The target was a bacterial protein containing a DUF4176 domain. Its binding site was a mixed surface of helices, loops and a strand, with hydrophobic side chains lying among charged ones.

Target sequence: MDQQQKELWVTALTSSNLAEQETIPLLSELGLIFGGQPQLAQKVYRSFINQETSYEHKPRIGAIIHVAFDYEAGSVSFDWLKKQVSLTFSNFKYFMGLIDVIFTEIYPIGTIVELDEELLKDEIKGLFTIGELGLFVSIQGRKLTIPETQMFIDYVGSLWPFGLQAEVAPIYFNTMMIKKVIAEGPTNRYEEKYAYEVLRKRLVQEAKYSCTYL

The starting design was a 71-residue minibinder: RKTRLRSETRPDGDTIYIFSVSDDDDDDDARIRNVLIRNPNGLVLKVLRADADTPEEAEKVLSYARTYKPR

Structure prediction before any mutation:
Amino acid sequence: MDQQQKELWVTALTSSNLAEQETIPLLSELGLIFGGQPQLAQKVYRSFINQETSYEHKPRIGAIIHVAFDYEAGSVSFDWLKKQVSLTFSNFKYFMGLIDVIFTEIYPIGTIVELDEELLKDEIKGLFTIGELGLFVSIQGRKLTIPETQMFIDYVGSLWPFGLQAEVAPIYFNTMMIKKVIAEGPTNRYEEKYAYEVLRKRLVQEAKYSCTYL
Amino acid sequence: RKTRLRSETRPDGDTIYIFSVSDDDDDDDARIRNVLIRNPNGLVLKVLRADADTPEEAEKVLSYARTYKPR
């Protein structure tokens, strides 16, 4: 993560009403840890989606981060460094969504990804699995805002290698569906600037987040 | 104007998210503007821009979303 992302994170977190002022430093450090480890945040949120009771992150160096999900109270607790902060489910979703929009990698247009077929229902698998190739998608759009909402969809694309075809609907998906990056699309200074200025900074400033965290 | 969100789960486990606008907080006749059908693991089955201003129009949009299958 770079200095611009860290500054964007601090500004966005401190202007939010997620938690009491005294717990903001703990949340800030947790957000930097989750934002710096691209799969950790996904594993925490997937544990929540799967209705697990807790998730534990044991780094090679440093203290264990324990995340507990209380579905009766509707709250999530983070225990780290002998400190605790609790968030409502609503605030937890916003917290994870903010980390996502600021820190998650934004793949360039033309990137080819494999979507995780094990996350699909059997009826859907039949629509996408062609000739045992796996479910490959070429990214054609990124962070598509839904009008009159505070939401965006992470990606839109078409089946690779076939591309866009008449009467075949595009495929909308969020980052958590990505199993593997097959080939990264081209990038240059203009692409990098657009990704940061529009697909991170502007979305954060407009308080928009991925529909993943609905 | 306020944007409102509600959801319902289809029998197949996918979720329909219904985005409406209303002129005040207590108006249950909110007009549907967008419907999102999403798999909880991150596949977005459909994004539907709807303009349903009446209960009859709203029911047609919801009936479509409840039975939608991708092709």

Each candidate carried one binder mutation and was compared with the working design, the best found up to that point. All structures and binding outcomes were computed from models of the complex, and none was measured.

The first candidate, F19→L, scored below the starting design. On the binder's second strand, F19 had rested against target T149 and M151. With leucine the model could not place the binder reliably, so the new contacts were unknown. The smaller side chain may have covered this patch less well than the flat aromatic ring.

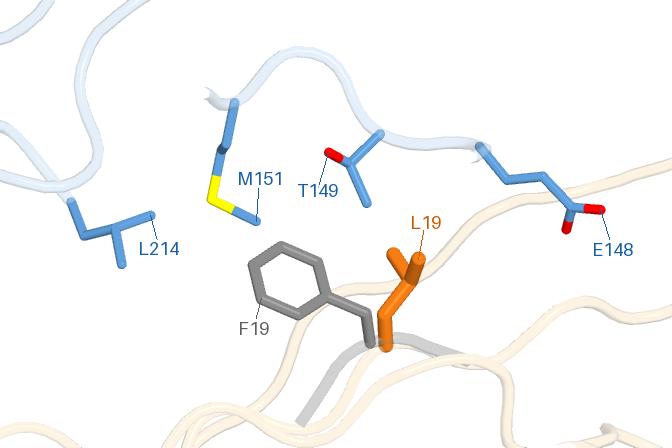
F19→L near target T149 and M151, with the old side chain in gray, the new one in orange and target residues in blue. Dashes in these pictures mark polar contacts in a single prediction; the text counts only contacts that most of the models share.

R71→Q left predicted binding about the same. This residue ended the binder chain and only grazed target L127, whether as arginine or glutamine, so its charge appeared to matter little.

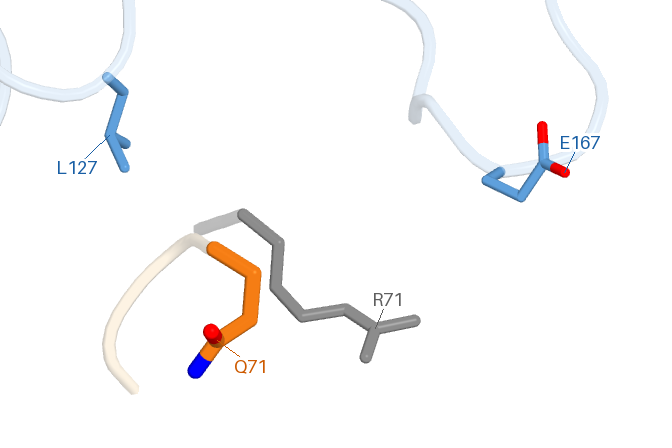
R71→Q with target L127 and E167.

With L36→A, the modelled interface deteriorated sharply. From the third strand, L36 had made hydrophobic contact with target I146 and C211, and the alanine version yielded no dependable binding arrangement. Cutting leucine back to a methyl group probably removed an anchor, although the model could not show this directly.

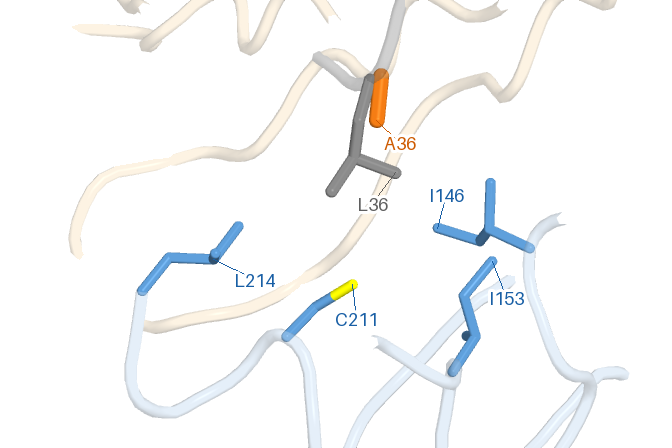
L36→A with target I146, I153, C211 and L214.

L43→M was predicted to improve binding. In its binder loop, leucine had touched target L120 and M177; methionine kept both and also reached I124. Its longer, unbranched side chain plausibly followed the shape of this hydrophobic pocket more closely. Elsewhere, binder D12 lost a backbone hydrogen bond to target K121 but drew away from the negative charge of target E123. This candidate became the working design.

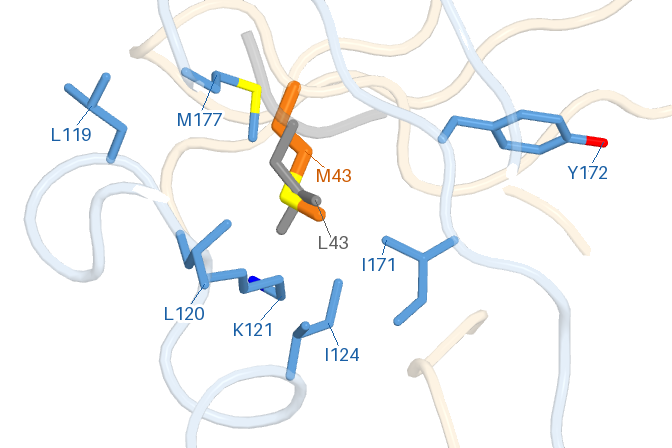
L43→M among target L120, I124 and M177.

N41→M scored level with the working design and was not kept. At this loop position, methionine preserved asparagine's contact with target L119 and added one with I49. Touching more hydrophobic surface was therefore not enough to bring a predicted gain.

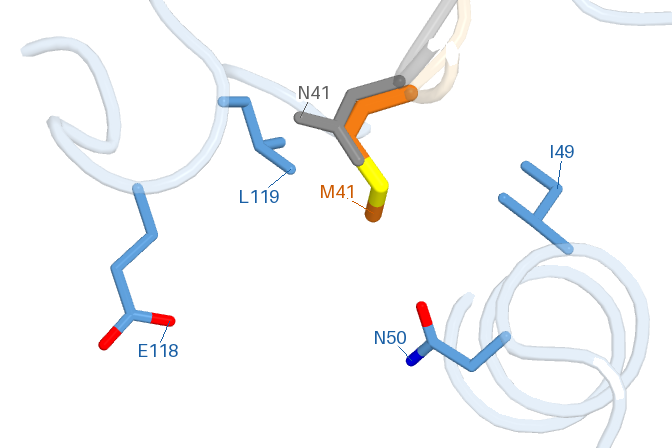
N41→M beside target I49 and L119.

R38→A made the binder less likely to bind, by the model. The third-strand arginine had hydrogen-bonded to the backbone of target C211 and T212 and leaned against L214. Alanine held no lasting contact with the target, presumably because it was too short to reach this stretch.

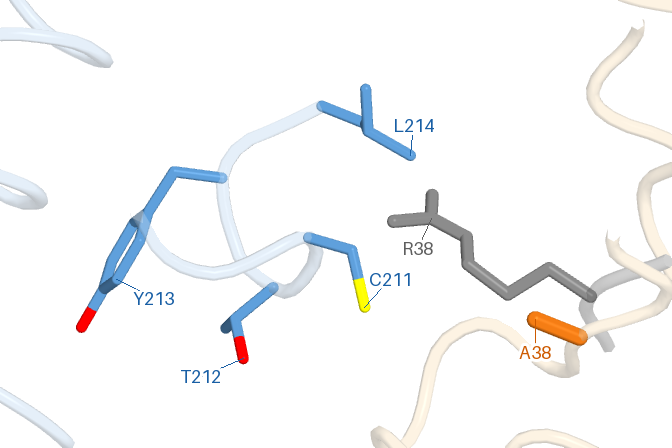
R38→A facing target C211, T212 and L214.

M43→E scored below the working design. Glutamate still met target L120 and M177, and it formed a hydrogen bond to the backbone of K121, but it lost I124. Placing a carboxylate among hydrophobic side chains means stripping water from it, a cost that the new bond probably could not repay.

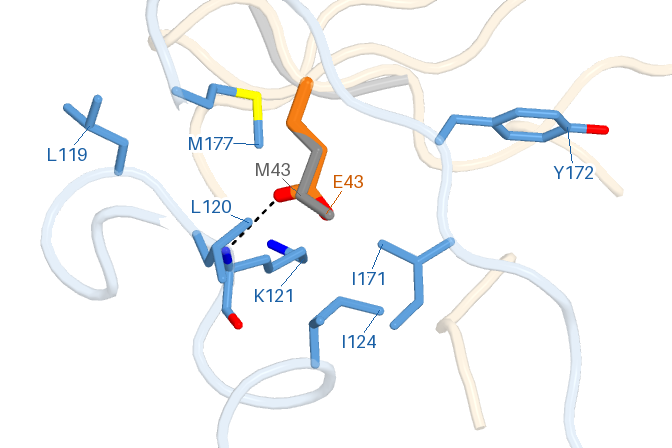
M43→E with target L120, K121, I124 and M177.

D12→L was predicted to impair binding. The loop aspartate had formed a salt bridge with target K121, whereas leucine merely brushed target E123. Binder D14 lost its own salt bridge to K121 as well. The two acidic residues seemed to hold the lysine together, a job that a hydrocarbon side chain could not share.

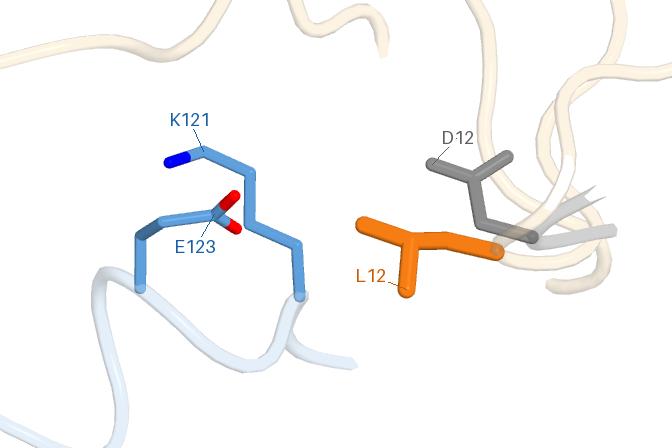
D12→L near target K121 and E123.

The modelled interface also deteriorated with M43→F. The ring retained target L120, I124 and M177 and extended to F128, I171 and F173. However, binder D12 exchanged its salt bridge with target K121 for a backbone hydrogen bond and came near the like-charged target E123. The rigid ring may have fitted only by shifting its surroundings, which would explain how a more widely contacting residue fared worse.

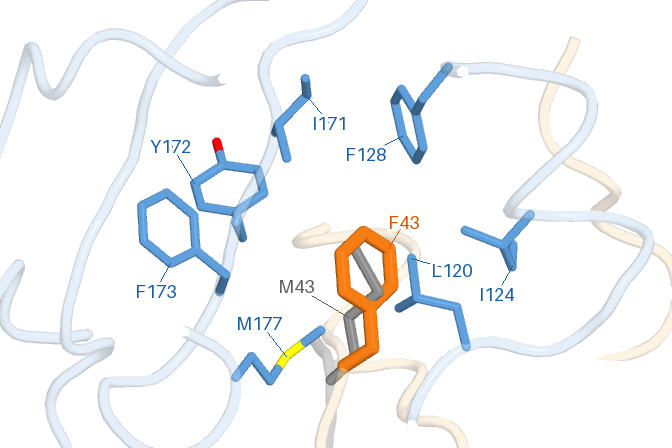
M43→F among target L120, I124, F128, I171, F173 and M177.

N41→D scored below the working design. Aspartate touched target L119 just as asparagine had, while binder P70 lost contact with target E123. These contacts did not clearly explain the decline. Since neutral methionine had been tolerated here, the negative charge was a possible cause, particularly with target E118 nearby.

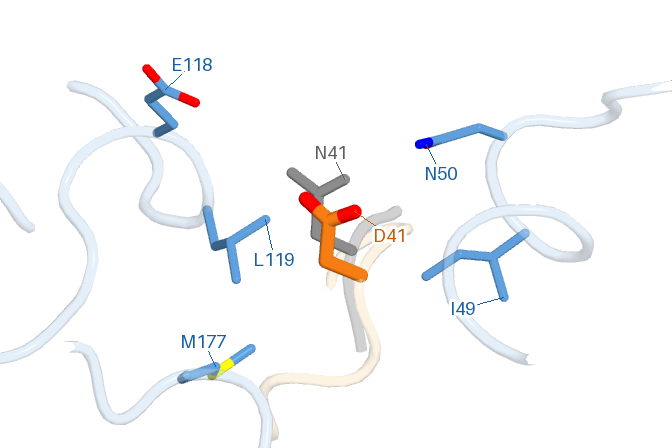
N41→D with target E118, L119 and M177.

R71→K made no appreciable difference to predicted binding. Lysine skimmed target L127 much as arginine had. Farther away, binder R33 gained a salt bridge with target E148 and binder N34 met target T149, without any net benefit. The working design kept R71.

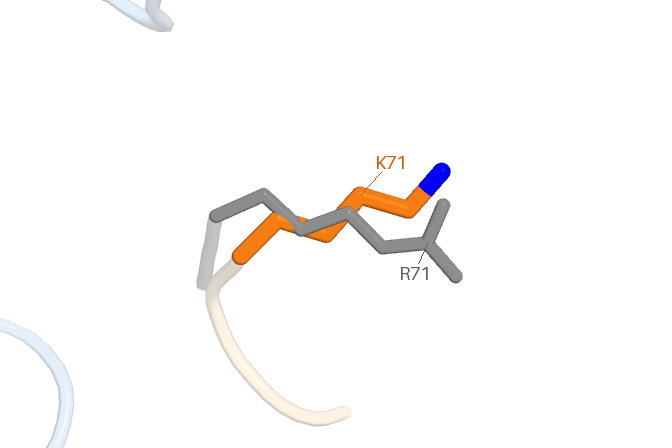
R71→K, with no target residue close enough to be drawn.

L45→Y made the binder more likely to bind, by the model. On the fourth strand, both leucine and tyrosine lay against target K121. An aromatic face can cover a lysine's hydrocarbon stem and interact favorably with its charge, which may have been the advantage. That remained an inference, since the partner was unchanged and other contacts moved both ways: binder N34 gained target T149, while binder L36 and V44 lost side-chain contact with target C211 and Y172, respectively. Y45 joined M43 in the working design.

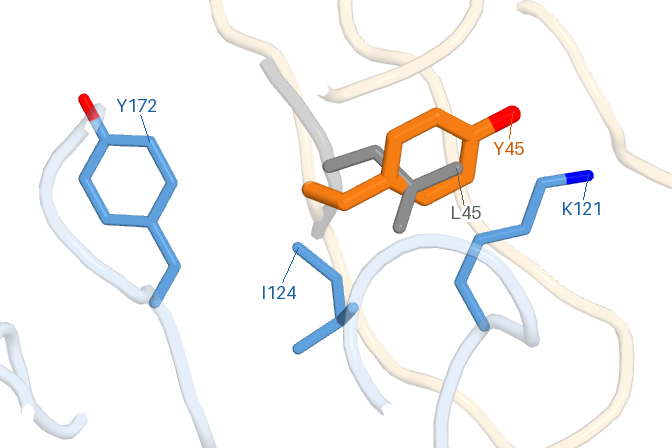
L45→Y with target K121, I124 and Y172.

N39→H was predicted to impair binding. The loop asparagine had hydrogen-bonded to the backbone of target L119. Histidine rested against target K121 instead, and binder N41 took up a bond to the L119 backbone. That substitute apparently did not make up for the compact, well-placed amide of N39.

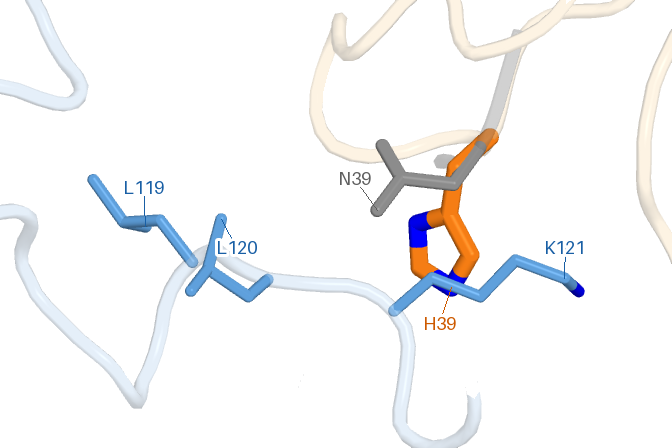
N39→H beside target L119, L120 and K121.

N39→G likewise scored below the working design. Glycine lost the bond to target L119 and made no persistent contact of its own, and binder K69 lost a salt bridge with target E123. Both a larger and a smaller residue had thus given up the same hydrogen bond, suggesting that it helped to seat the loop.

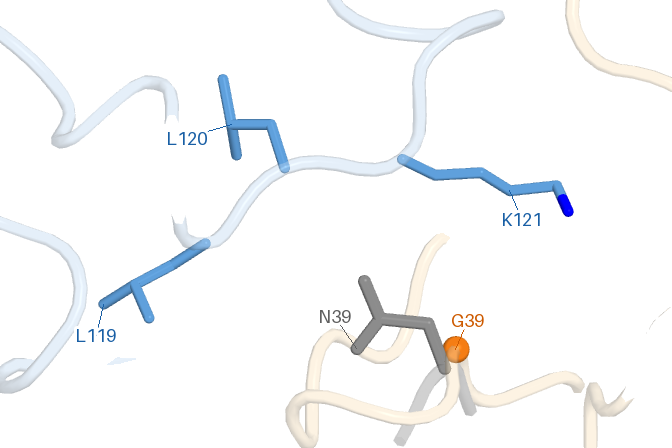
N39→G alongside target L119, L120 and K121.

With Y45→Q, the modelled interface deteriorated. Glutamine left target K121 and only faintly touched target Y172. Binder N39 also lost its bond to target L119, and binder P70 its contact with K121, although binder V44 gained contacts with target I153 and Y172. A flexible polar side chain seemed a poorer cover for the lysine than the ring.

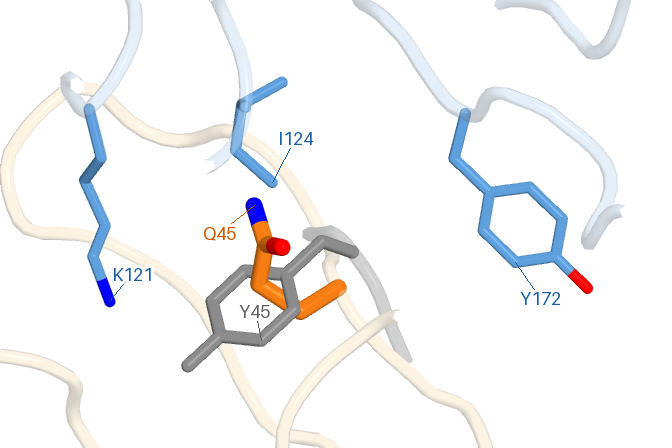
Y45→Q near target K121, I124 and Y172.

L5→K scored about the same as the working design and was set aside. Either side chain, projecting from the first strand, made only glancing contact with target L214. Binder R38 lost a hydrogen bond to the backbone of that same residue, at no evident cost.

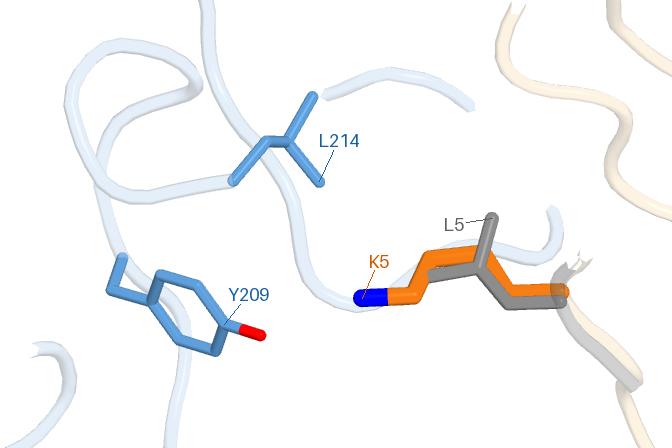
L5→K with target Y209 and L214.

R38→M was predicted to improve binding and was carried forward. Arginine had been hydrogen-bonding to the backbone of target C211, T212 and L214. Methionine gave up those bonds and settled against C211 and L214, and binder F19 now reached L214 too. Read together with the alanine result, this suggested that position 38 needed length and nonpolar contact more than charge or hydrogen bonds.

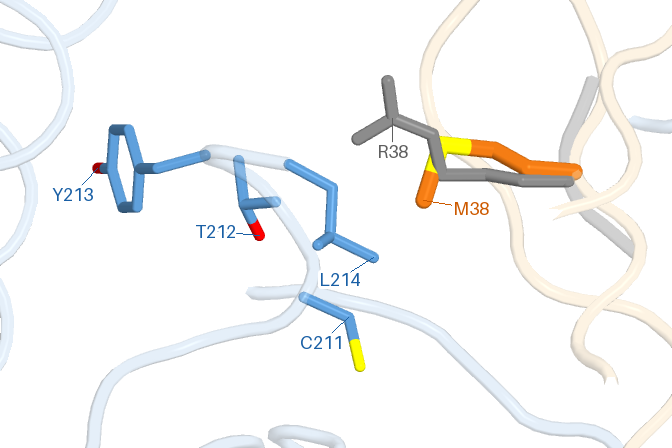
R38→M with target C211, T212 and L214.

The best design overall combined L43→M, L45→Y and R38→M. It scored far above the starting design, and its interface was modelled with confidence.

Final sequence: RKTRLRSETRPDGDTIYIFSVSDDDDDDDARIRNVLIMNPNGMVYKVLRADADTPEEAEKVLSYARTYKPR

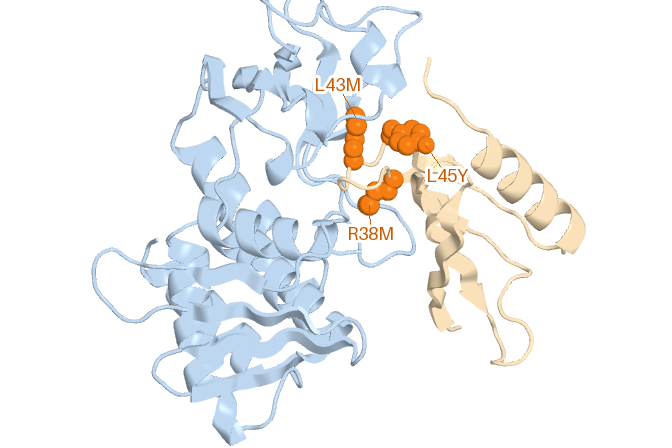
The whole final complex, with the target in pale blue, the binder in pale orange and side chains that differ from the start as orange spheres.

For this target, the predictions favored well-fitted hydrophobic side chains in two regions. In one, binder F19, L36 and M38 covered target I146, T149, M151, C211 and L214, calling for an aromatic ring at 19, a substantial aliphatic group at 36 and a long nonpolar chain at 38. In the other, the pocket formed by target L120, I124 and M177 favored flexible methionine at binder position 43 over leucine, glutamate or phenylalanine.

Around these anchors, the models favored engaging target K121 with the acidic binder residues D12 and D14 and an aromatic residue at 45, while keeping binder N39 for its hydrogen bond to the backbone of target L119. Binder positions 5 and 71 tolerated the changes tried, and 41 accepted either neutral residue. The changes to avoid, by these predictions, were shrinking the side chains at 19, 36 or 38, putting a negative charge at 41 or 43, forcing a ring into 43, and giving up the salt bridge at 12, the amide at 39 or the ring at 45.